The target is thioredoxin from Bacteroidia.

Target sequence: MSKRFYRIVKSGRPILVDFYADWCIPCRLMPPVLKEVKVQYKEKVRIIKVNVDHYPDIATRYHIHNIPAVLLFHDGKIKWSGVGVQKLTDISIALKEILI

Starting minibinder sequence: DYEEWEDRILLIALDIMEEFYGEVFDFNKDMEELDRVVRRASAIVRRARRRGRRISRRALARIIRRLVRRYKRRRNQ

Predicted structure:
Amino acid sequence: MSKRFYRIVKSGRPILVDFYADWCIPCRLMPPVLKEVKVQYKEKVRIIKVNVDHYPDIATRYHIHNIPAVLLFHDGKIKWSGVGVQKLTDISIALKEILI
Amino acid sequence: DYEEWEDRILLIALDIMEEFYGEVFDFNKDMEELDRVVRRASAIVRRARRRGRRISRRALARIIRRLVRRYKRRRNQ
């Protein structure tokens, strides 16, 4: 299961990953933001949510200690990260750095 | 050759699931469907390759779309 995650983040498309857990109340603010990002960027970005309780190996690998947290991957490498609730503008700035 | 087409199946399946659900992919909610679609499509490709056939990207996308559509009906109940 987790190996599919590592294959996905190595694809050539920017991948935005949101780390959450069901007990994390602030994490509930992220879904509307992720929807806005997807509407604005469509197929230019892939957006994935990972529940840290269900995939602790992924969370451990990327040192996710506080949630919500967002990682931006491009070609398997982390290009940007944000800890805490992110806004559309935060993510858009990061995406413009890697999109042509 | 083997890893390249498996990756292609995975990425096509993700694209189609995003199209059908209009949402971000959630590893908790959506992984079971993704895994089933990838396994079924991979078996079809392996059978074709054993018989000396190559399935085009377009044909593969049609196969995956049918599989995702079938699973969506179950999910909606």

Everything said here about binding comes from computed structures and outcomes, with nothing measured.

## Variant 1: positions 7, 15 and 34

The first swaps in the binder were Asp7→Trp/Asp15→Glu/Leu34→Glu. In its first helix, Asp7 had formed a salt bridge with target Arg7, and Asp15 with target Arg13 and Arg46. Leu34, in its second helix, only grazed target Arg4. Predicted binding was greatly reduced, and no reliable complex emerged. Removing an acid and burdening the second helix with a new charge could each have contributed.

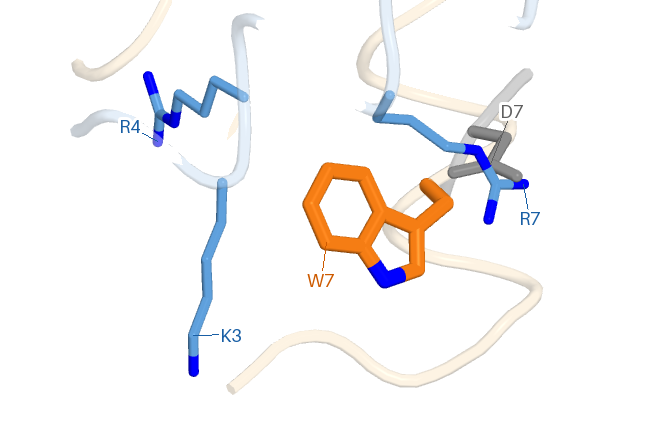
Asp7→Trp near target Lys3, Arg4 and Arg7, with the old side chain in gray, the new one in orange and target residues in blue. These views use one predicted model apiece and draw its polar contacts as dashes; a bond that most other predictions lack is treated as absent in the text.

## Variant 2: position 21

Tyr21→Leu changed a first-helix residue that had no consistent contact with the target. The swap was predicted to improve binding, and this became the parent sequence. Leu21 made no steady contact either. Binder Leu10 and Val24 gained packing against target Arg4 and Ile48, respectively, while binder Glu18 lost its salt bridge to Arg46 and Phe25 its backbone bond to Ile47. The benefit was presumably indirect, as these contacts do not explain it.

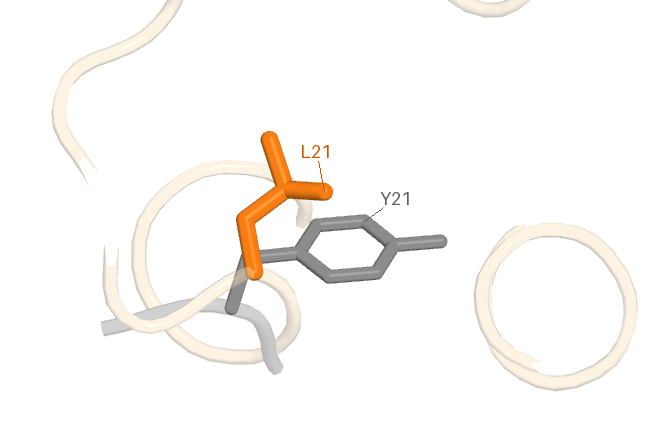
Tyr21→Leu, with no target residue near enough to be drawn.

## Variant 3: position 24

Val24→His altered the loop joining the first two helices, where valine lay against target Ile47, Ile48 and Lys49. Predicted binding was reduced. Histidine reached target Leu34 but let go of Ile48, and its polar ring probably suited this largely greasy patch less well.

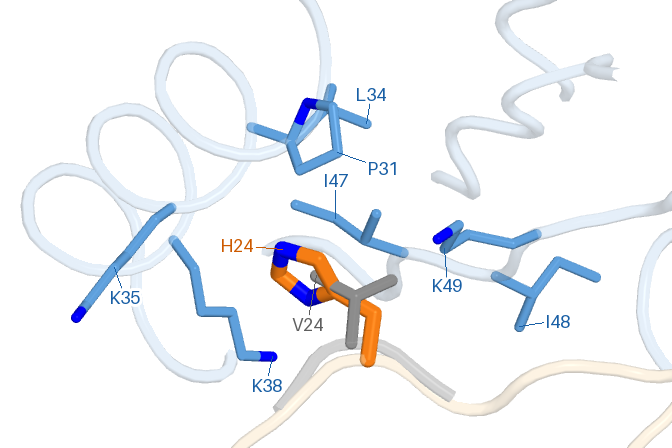
Val24→His among target Leu34, Ile47, Ile48 and Lys49.

## Variant 4: positions 10, 15 and 35

Next came Leu10→Ile/Asp15→Val/Asp35→Glu. Leu10 had touched target Arg4, Arg7 and Ile8, Asp15 had paired with Arg13 and Arg46, and Asp35 with Arg4. The combination was expected to reduce affinity. Glu35 kept its salt bridge and Ile10 gave up Arg7, while Val15 merely rested on Arg46. Losing the acid beside those arginines seemed the likeliest cost, though it was not tested alone.

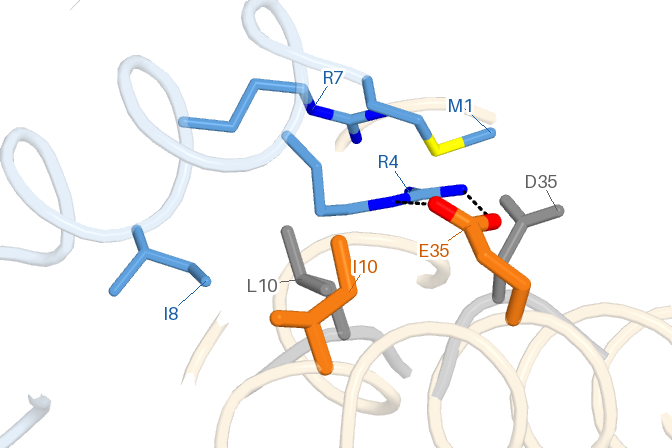
Leu10→Ile and Asp35→Glu beside target Met1, Arg4, Arg7 and Ile8.

## Variant 5: position 24

Val24→Ile enlarged the loop residue lying on target Ile47, Ile48 and Lys49. Predicted binding was essentially unchanged, and the parent sequence was kept. Isoleucine held those contacts and added target Leu34, and binder Asp26 gained a salt bridge to Lys49. The patch apparently accepted either branched aliphatic side chain.

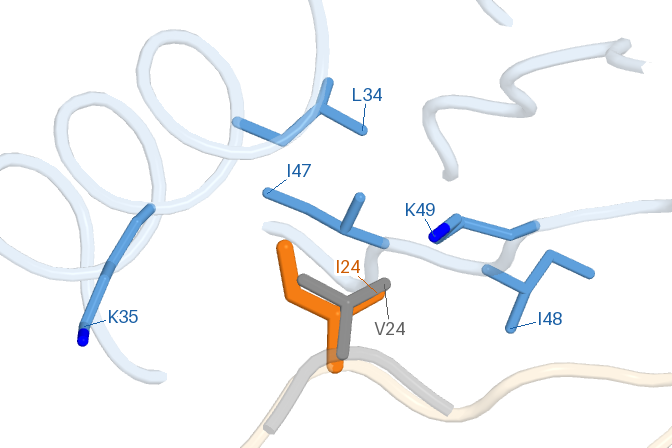
Val24→Ile with target Leu34, Lys35, Ile47, Ile48 and Lys49.

## Variant 6: positions 14, 27 and 39

This variant carried Leu14→Pro/Phe27→Tyr/Arg39→Tyr. Leu14 had packed against target Ile8 and Arg46, and Arg39 had just brushed Arg4. Phe27, at the start of the second helix, sat among target Phe5, Ile8, Ile48, Val50 and Tyr55, its backbone bonded to Lys49 and Tyr55. The set was predicted to be severely damaging, with no trustworthy placement of the binder. A mid-helix proline may have broken the first helix, and a hydroxyl may have fitted poorly in the hydrophobic pocket.

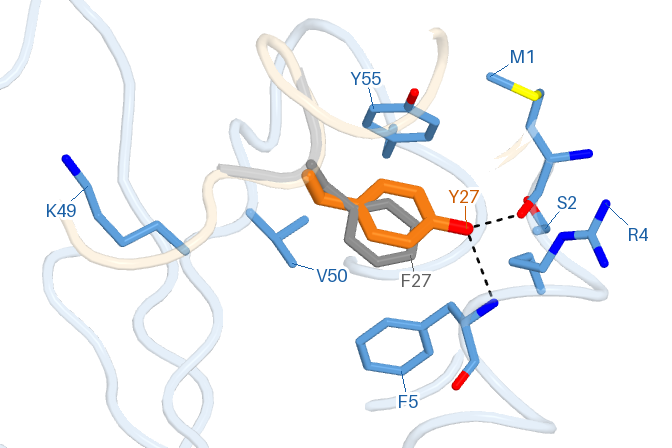
Phe27→Tyr near target Phe5, Lys49, Val50 and Tyr55.

## Variant 7: positions 14, 15 and 35

Leu14→Lys/Asp15→Asn/Asp35→Thr replaced the leucine on target Ile8 and Arg46, the acid facing Arg13 and Arg46, and the acid facing Arg4. Expected affinity fell sharply, and the model settled on no dependable complex. Removing negative charge and adding a lysine probably worked against so arginine-rich a surface.

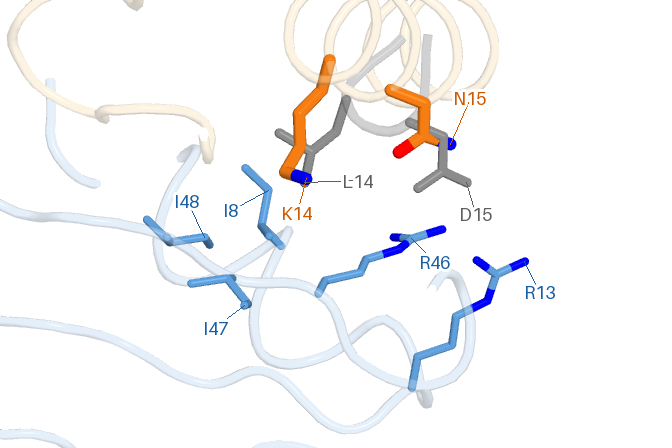
Leu14→Lys and Asp15→Asn beside target Ile8, Arg13 and Arg46.

## Variant 8: position 28

Asn28→Gln lengthened a second-helix amide that touched target Asn51 and hydrogen-bonded to His54. The swap was predicted to be tolerated, with no clear gain, and was not kept. Glutamine touched both residues without the hydrogen bond, suggesting that this bond mattered little.

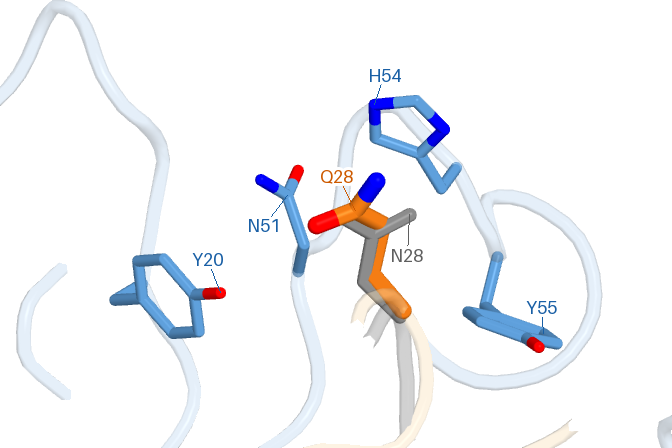
Asn28→Gln near target Tyr20, Asn51, His54 and Tyr55.

## Variant 9: positions 7, 25 and 27

In Asp7→Glu/Phe25→Tyr/Phe27→Tyr, the old residues were the partner of target Arg7, a loop residue touching Ile48 and backbone-bonded to Lys49, and the occupant of the Phe5 pocket. Together the swaps were predicted to impair binding greatly. Glu7 lost the salt bridge, whereas Tyr25 added a backbone bond to target Ile47. Tyr27 bonded to the backbone of target Met1 and Phe5 but lost Ile8 and its own backbone bond to Tyr55. The new polar contacts may not have repaid the altered seating.

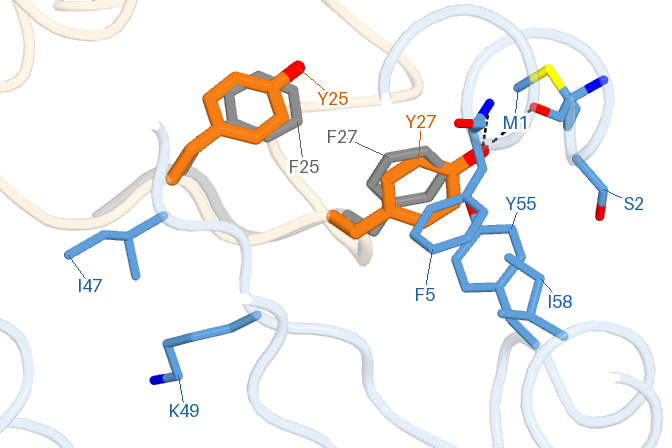
Phe27→Tyr and Phe25→Tyr with target Met1, Phe5, Ile47, Lys49 and Tyr55.

## Variant 10: positions 11, 25 and 38

Leu11→Phe/Phe25→Leu/Val38→Leu changed residues that touched, in turn, target Ser11 and Arg46, Ile48 and Lys49, and Arg4. Predicted binding was reduced. Phe11 lost Arg46, Leu25 bonded to the target backbone but no longer touched Ile48, and Leu38 stayed on Arg4. Binder Val24 also left Ile48, so thinner packing may have outweighed a restored salt bridge from binder Glu18 to Arg46.

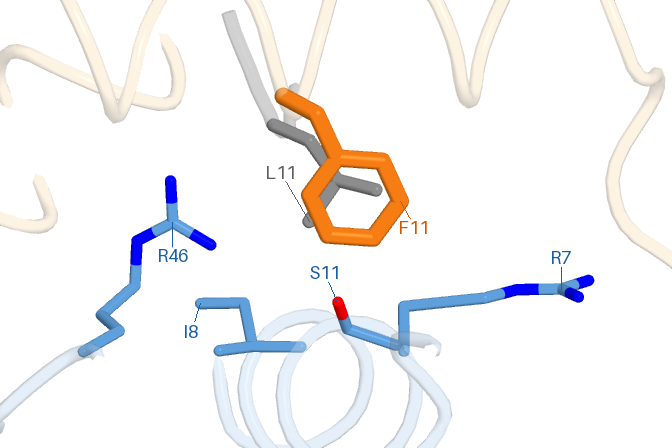
Leu11→Phe beside target Arg7, Ile8, Ser11 and Arg46.

## Variant 11: positions 14, 18 and 27

The swaps were Leu14→Glu/Glu18→Gln/Phe27→Trp. Leu14 had covered target Ile8 and Arg46, Glu18 had paired with Lys38, and Phe27 had filled the pocket. A large loss of affinity was predicted. Glu14 touched Ile8 without pairing with Arg46, and Gln18 traded the salt bridge for hydrogen bonds. Trp27 spread onto target Arg4 but lost the backbone bond to Tyr55. Charge on a hydrophobic spot, a neutralized acid and an oversized ring were all plausible costs.

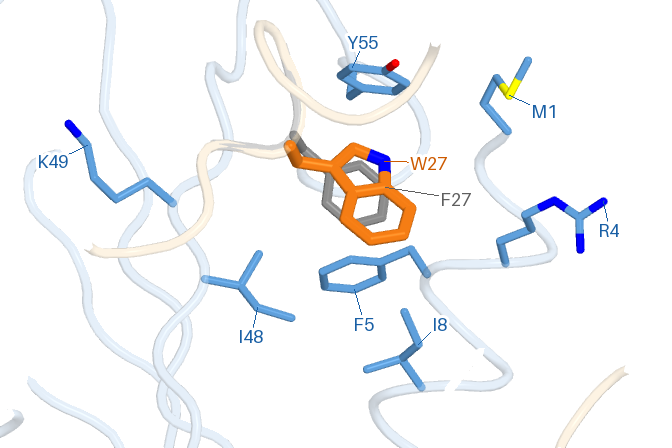
Phe27→Trp among target Arg4, Phe5, Ile8, Ile48 and Tyr55.

## Variant 12: positions 11, 24 and 27

Leu11→Asp/Val24→Ile/Phe27→Leu altered the leucine on target Ser11 and Arg46, the valine on Ile47 through Lys49, and the phenylalanine in the Phe5 pocket. This set was expected to enhance affinity and became the parent sequence. Asp11 formed salt bridges with target Arg13 and Arg46, and binder Glu18 regained Arg46. Ile24 reached target Leu34 but left Ile48. Leu27 gave up Ile8 and Ile48 while keeping Phe5, Val50, Tyr55 and the backbone bonds. Since Val24→Ile alone had been neutral, the gain likely came from the new acid, the smaller pocket residue or both.

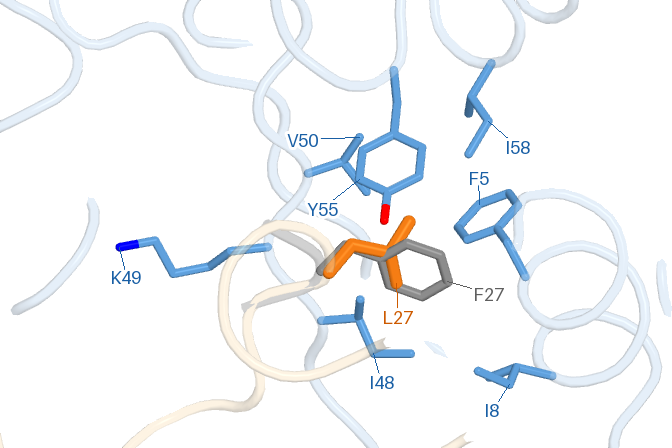
Phe27→Leu among target Phe5, Ile8, Ile48, Val50 and Tyr55.

## Variant 13: position 27

Leu27→Arg replaced the side chain nestled against target Phe5, Val50 and Tyr55. It was predicted to be highly damaging. Arg27 kept only the backbone bond to Tyr55, and neighboring binder Asp26 lost its packing on target Tyr20 and Lys49. The pocket apparently could not accommodate a long, charged side chain, and the adjoining loop suffered with it.

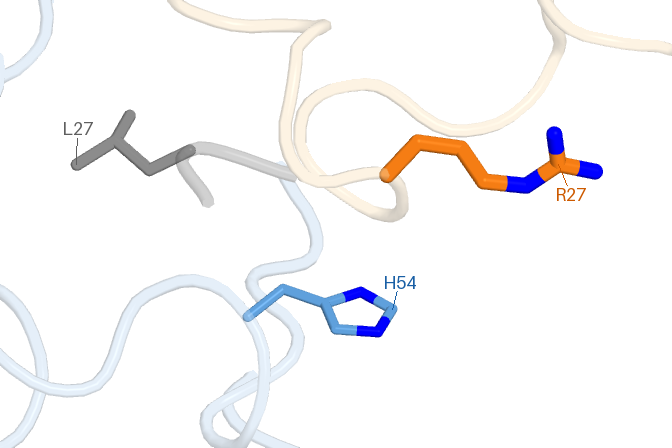
Leu27→Arg near target His54, with the old binder superimposed on the new pose.

## Variant 14: positions 6, 27 and 35

Glu6→Lys/Leu27→Tyr/Asp35→Leu changed the pocket leucine and the acids paired with target Arg7 and Arg4. Predicted binding dropped steeply. Lys6 put a positive charge next to Arg7, and Leu35 touched Arg4 with no salt bridge. Tyr27 again bonded to the backbone of target Phe5 and lost the bond to Tyr55. Poorer charge matching and a reseated pocket residue could both have contributed.

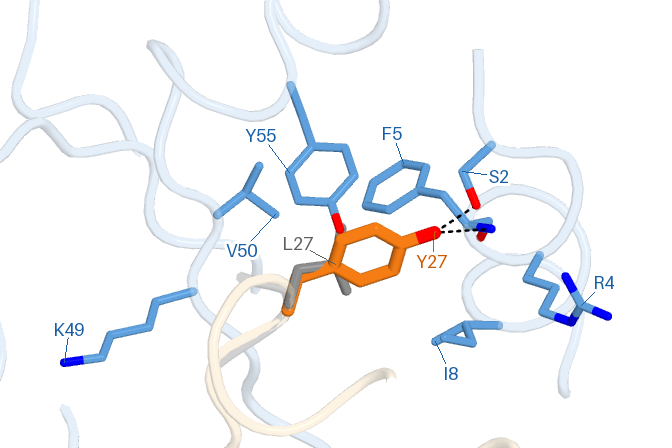
Leu27→Tyr near target Phe5, Lys49, Val50 and Tyr55.

## Variant 15: positions 15, 28 and 32

Before Asp15→Trp/Asn28→Gln/Glu32→Leu, Asp15 paired with target Arg13 and Arg46, Asn28 bonded to His54, and Glu32 had no regular partner. The variant was predicted to impair binding. Trp15 lay against target Arg13 and Glu43, Gln28 touched His54, and Leu32 found Met1. Binder Glu18 also lost Arg46, so the added packing probably failed to make up for the missing salt bridges.

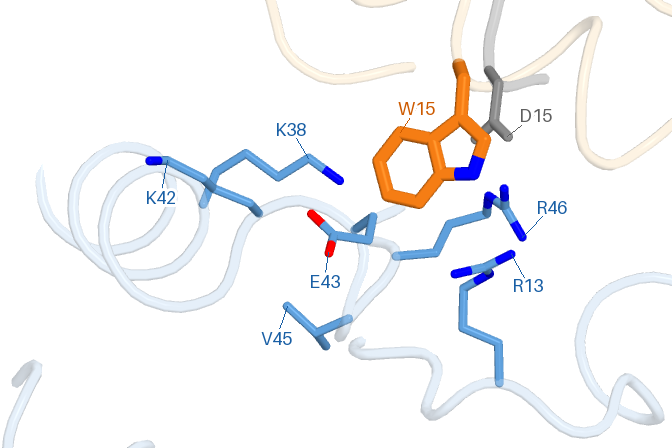
Asp15→Trp beside target Arg13, Glu43 and Arg46.

## Variant 16: positions 5, 23 and 28

Trp5→Asp/Glu23→Gly/Asn28→Gln changed a first-helix residue and a loop residue, neither in steady contact, plus the amide bonded to target His54. Predicted binding was improved, making this the parent sequence. Asp5 still had no partner, Gly23 skimmed target Lys38 and Ile47, and Gln28 held the hydrogen bond. Binder Glu6 now paired with target Arg4, Ile24 reached Lys35, and Phe25 gained a backbone bond to Ile47 while leaving Ile48. Glycine may have let the loop settle along the target strand, but its share cannot be separated from that of Asp5.

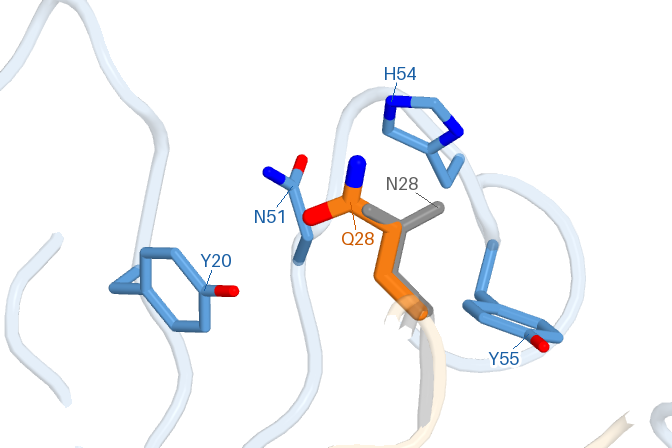
Asn28→Gln alongside target Tyr20, Asn51, His54 and Tyr55.

## Variant 17: positions 14, 15 and 25

Leu14→Phe/Asp15→Glu/Phe25→Glu replaced the leucine on target Ile8 and Arg46, the acid on Arg13 and Arg46, and the loop residue backbone-bonded to Ile47 and Lys49. Affinity was expected to fall drastically, and no convincing complex was obtained. Crowding at position 14 or an unsettled loop might be responsible, but there were no reliable contacts to judge by.

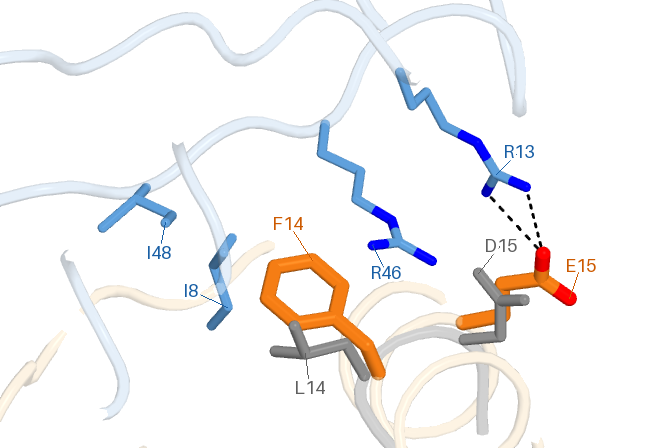
Leu14→Phe and Asp15→Glu near target Ile8, Arg13, Arg46 and Ile48.

## Variant 18: positions 10, 24 and 31

In Leu10→Phe/Ile24→Tyr/Met31→Pro, Leu10 had touched target Arg7 and Ile8, Ile24 had touched Leu34, Lys35, Ile47 and Lys49, and Met31 had touched Met1 and Arg4. Predicted binding was much reduced. Both new rings broadened their contacts, but Pro31 scarcely reached Arg4, and binder Glu6 and Val38 lost that arginine too. Proline may have distorted the second helix, although the bulkier rings could also have interfered.

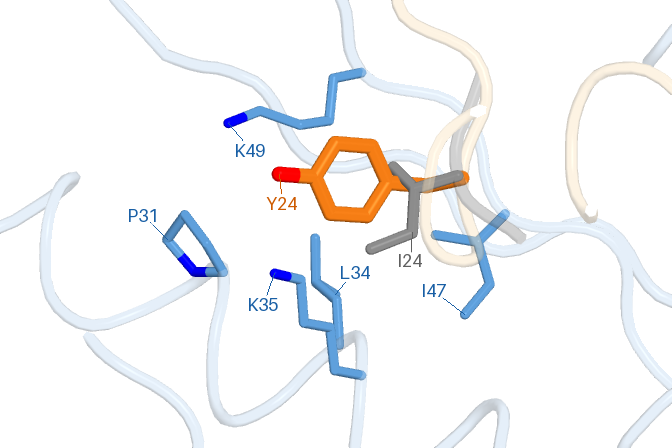
Ile24→Tyr among target Pro31, Leu34, Lys35, Ile47 and Lys49.

## Variant 19: positions 6, 14 and 18

Glu6→Gln/Leu14→Ile/Glu18→Gln changed the acid paired with target Arg4, the leucine on Ile8 and Arg46, and the acid paired with Lys38 and Arg46. These swaps were predicted to impair binding severely. Ile14 kept the same partners, but both glutamines lost their salt bridges, Gln18 bonding instead to the backbone of target Ile47. With the side chains changing so little in size, lost charge was the most likely cause.

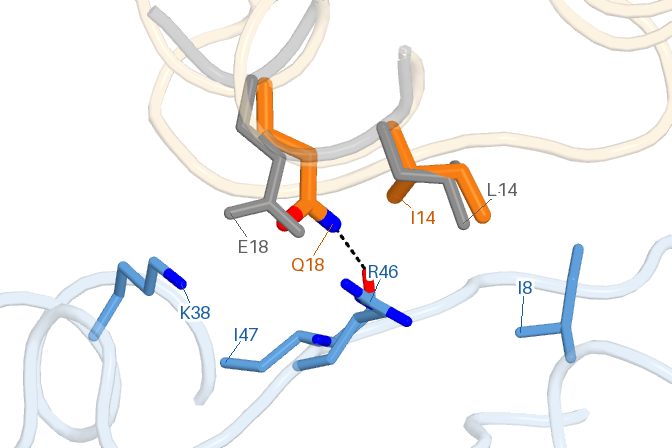
Glu18→Gln and Leu14→Ile with target Ile8, Lys38, Arg46 and Ile47.

## What the target wants

The best design was variant 16, which carried Trp5→Asp/Leu11→Asp/Tyr21→Leu/Glu23→Gly/Val24→Ile/Phe27→Leu/Asn28→Gln. It was predicted to bind far better than the starting design, with a confidently modelled interface.

Final sequence: DYEEDEDRILDIALDIMEEFLGGIFDLQKDMEELDRVVRRASAIVRRARRRGRRISRRALARIIRRLVRRYKRRRNQ

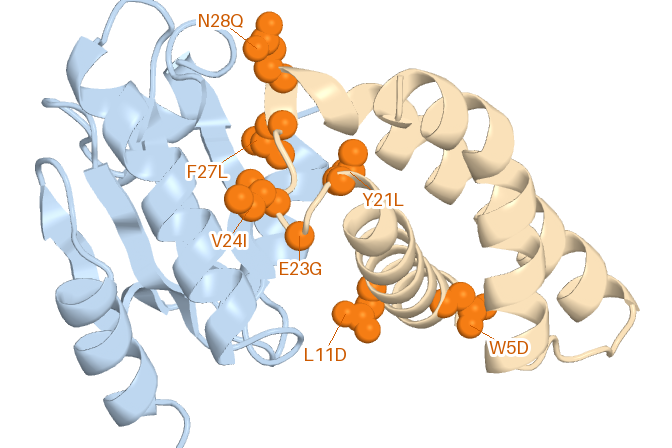
The final complex, with the target in pale blue, the binder in pale orange and side chains differing from the start as orange spheres.

The predictions favored an acidic binder face against this basic surface: Asp11 and Asp15 for target Arg13 and Arg46, Glu18 for Lys38 and Arg46, Asp7 for Arg7, and Glu6 and Asp35 for Arg4. Alongside the acids, they favored leucines at binder positions 10 and 14 over target Ile8, with binder Met31 and Val38 against Arg4. Most of these preferences were inferred from combined swaps.

In and just after the loop, the predictions favored valine or isoleucine at binder position 24, backbone bonds from positions 25 and 27 to the target's Ile47–Lys49 strand, and Asp26 against target Tyr20. Position 27 did best with a hydrophobic side chain, leucine in the best design, against target Phe5, Val50 and Tyr55. Either amide served at position 28.

The clearest things to avoid, each tested alone, were arginine at binder position 27 and histidine at 24. Predicted binding also fell in every variant that put tyrosine or tryptophan at 27, replaced Leu14 or Asp15, removed an interface salt-bridging acid's charge, or placed proline within a helix.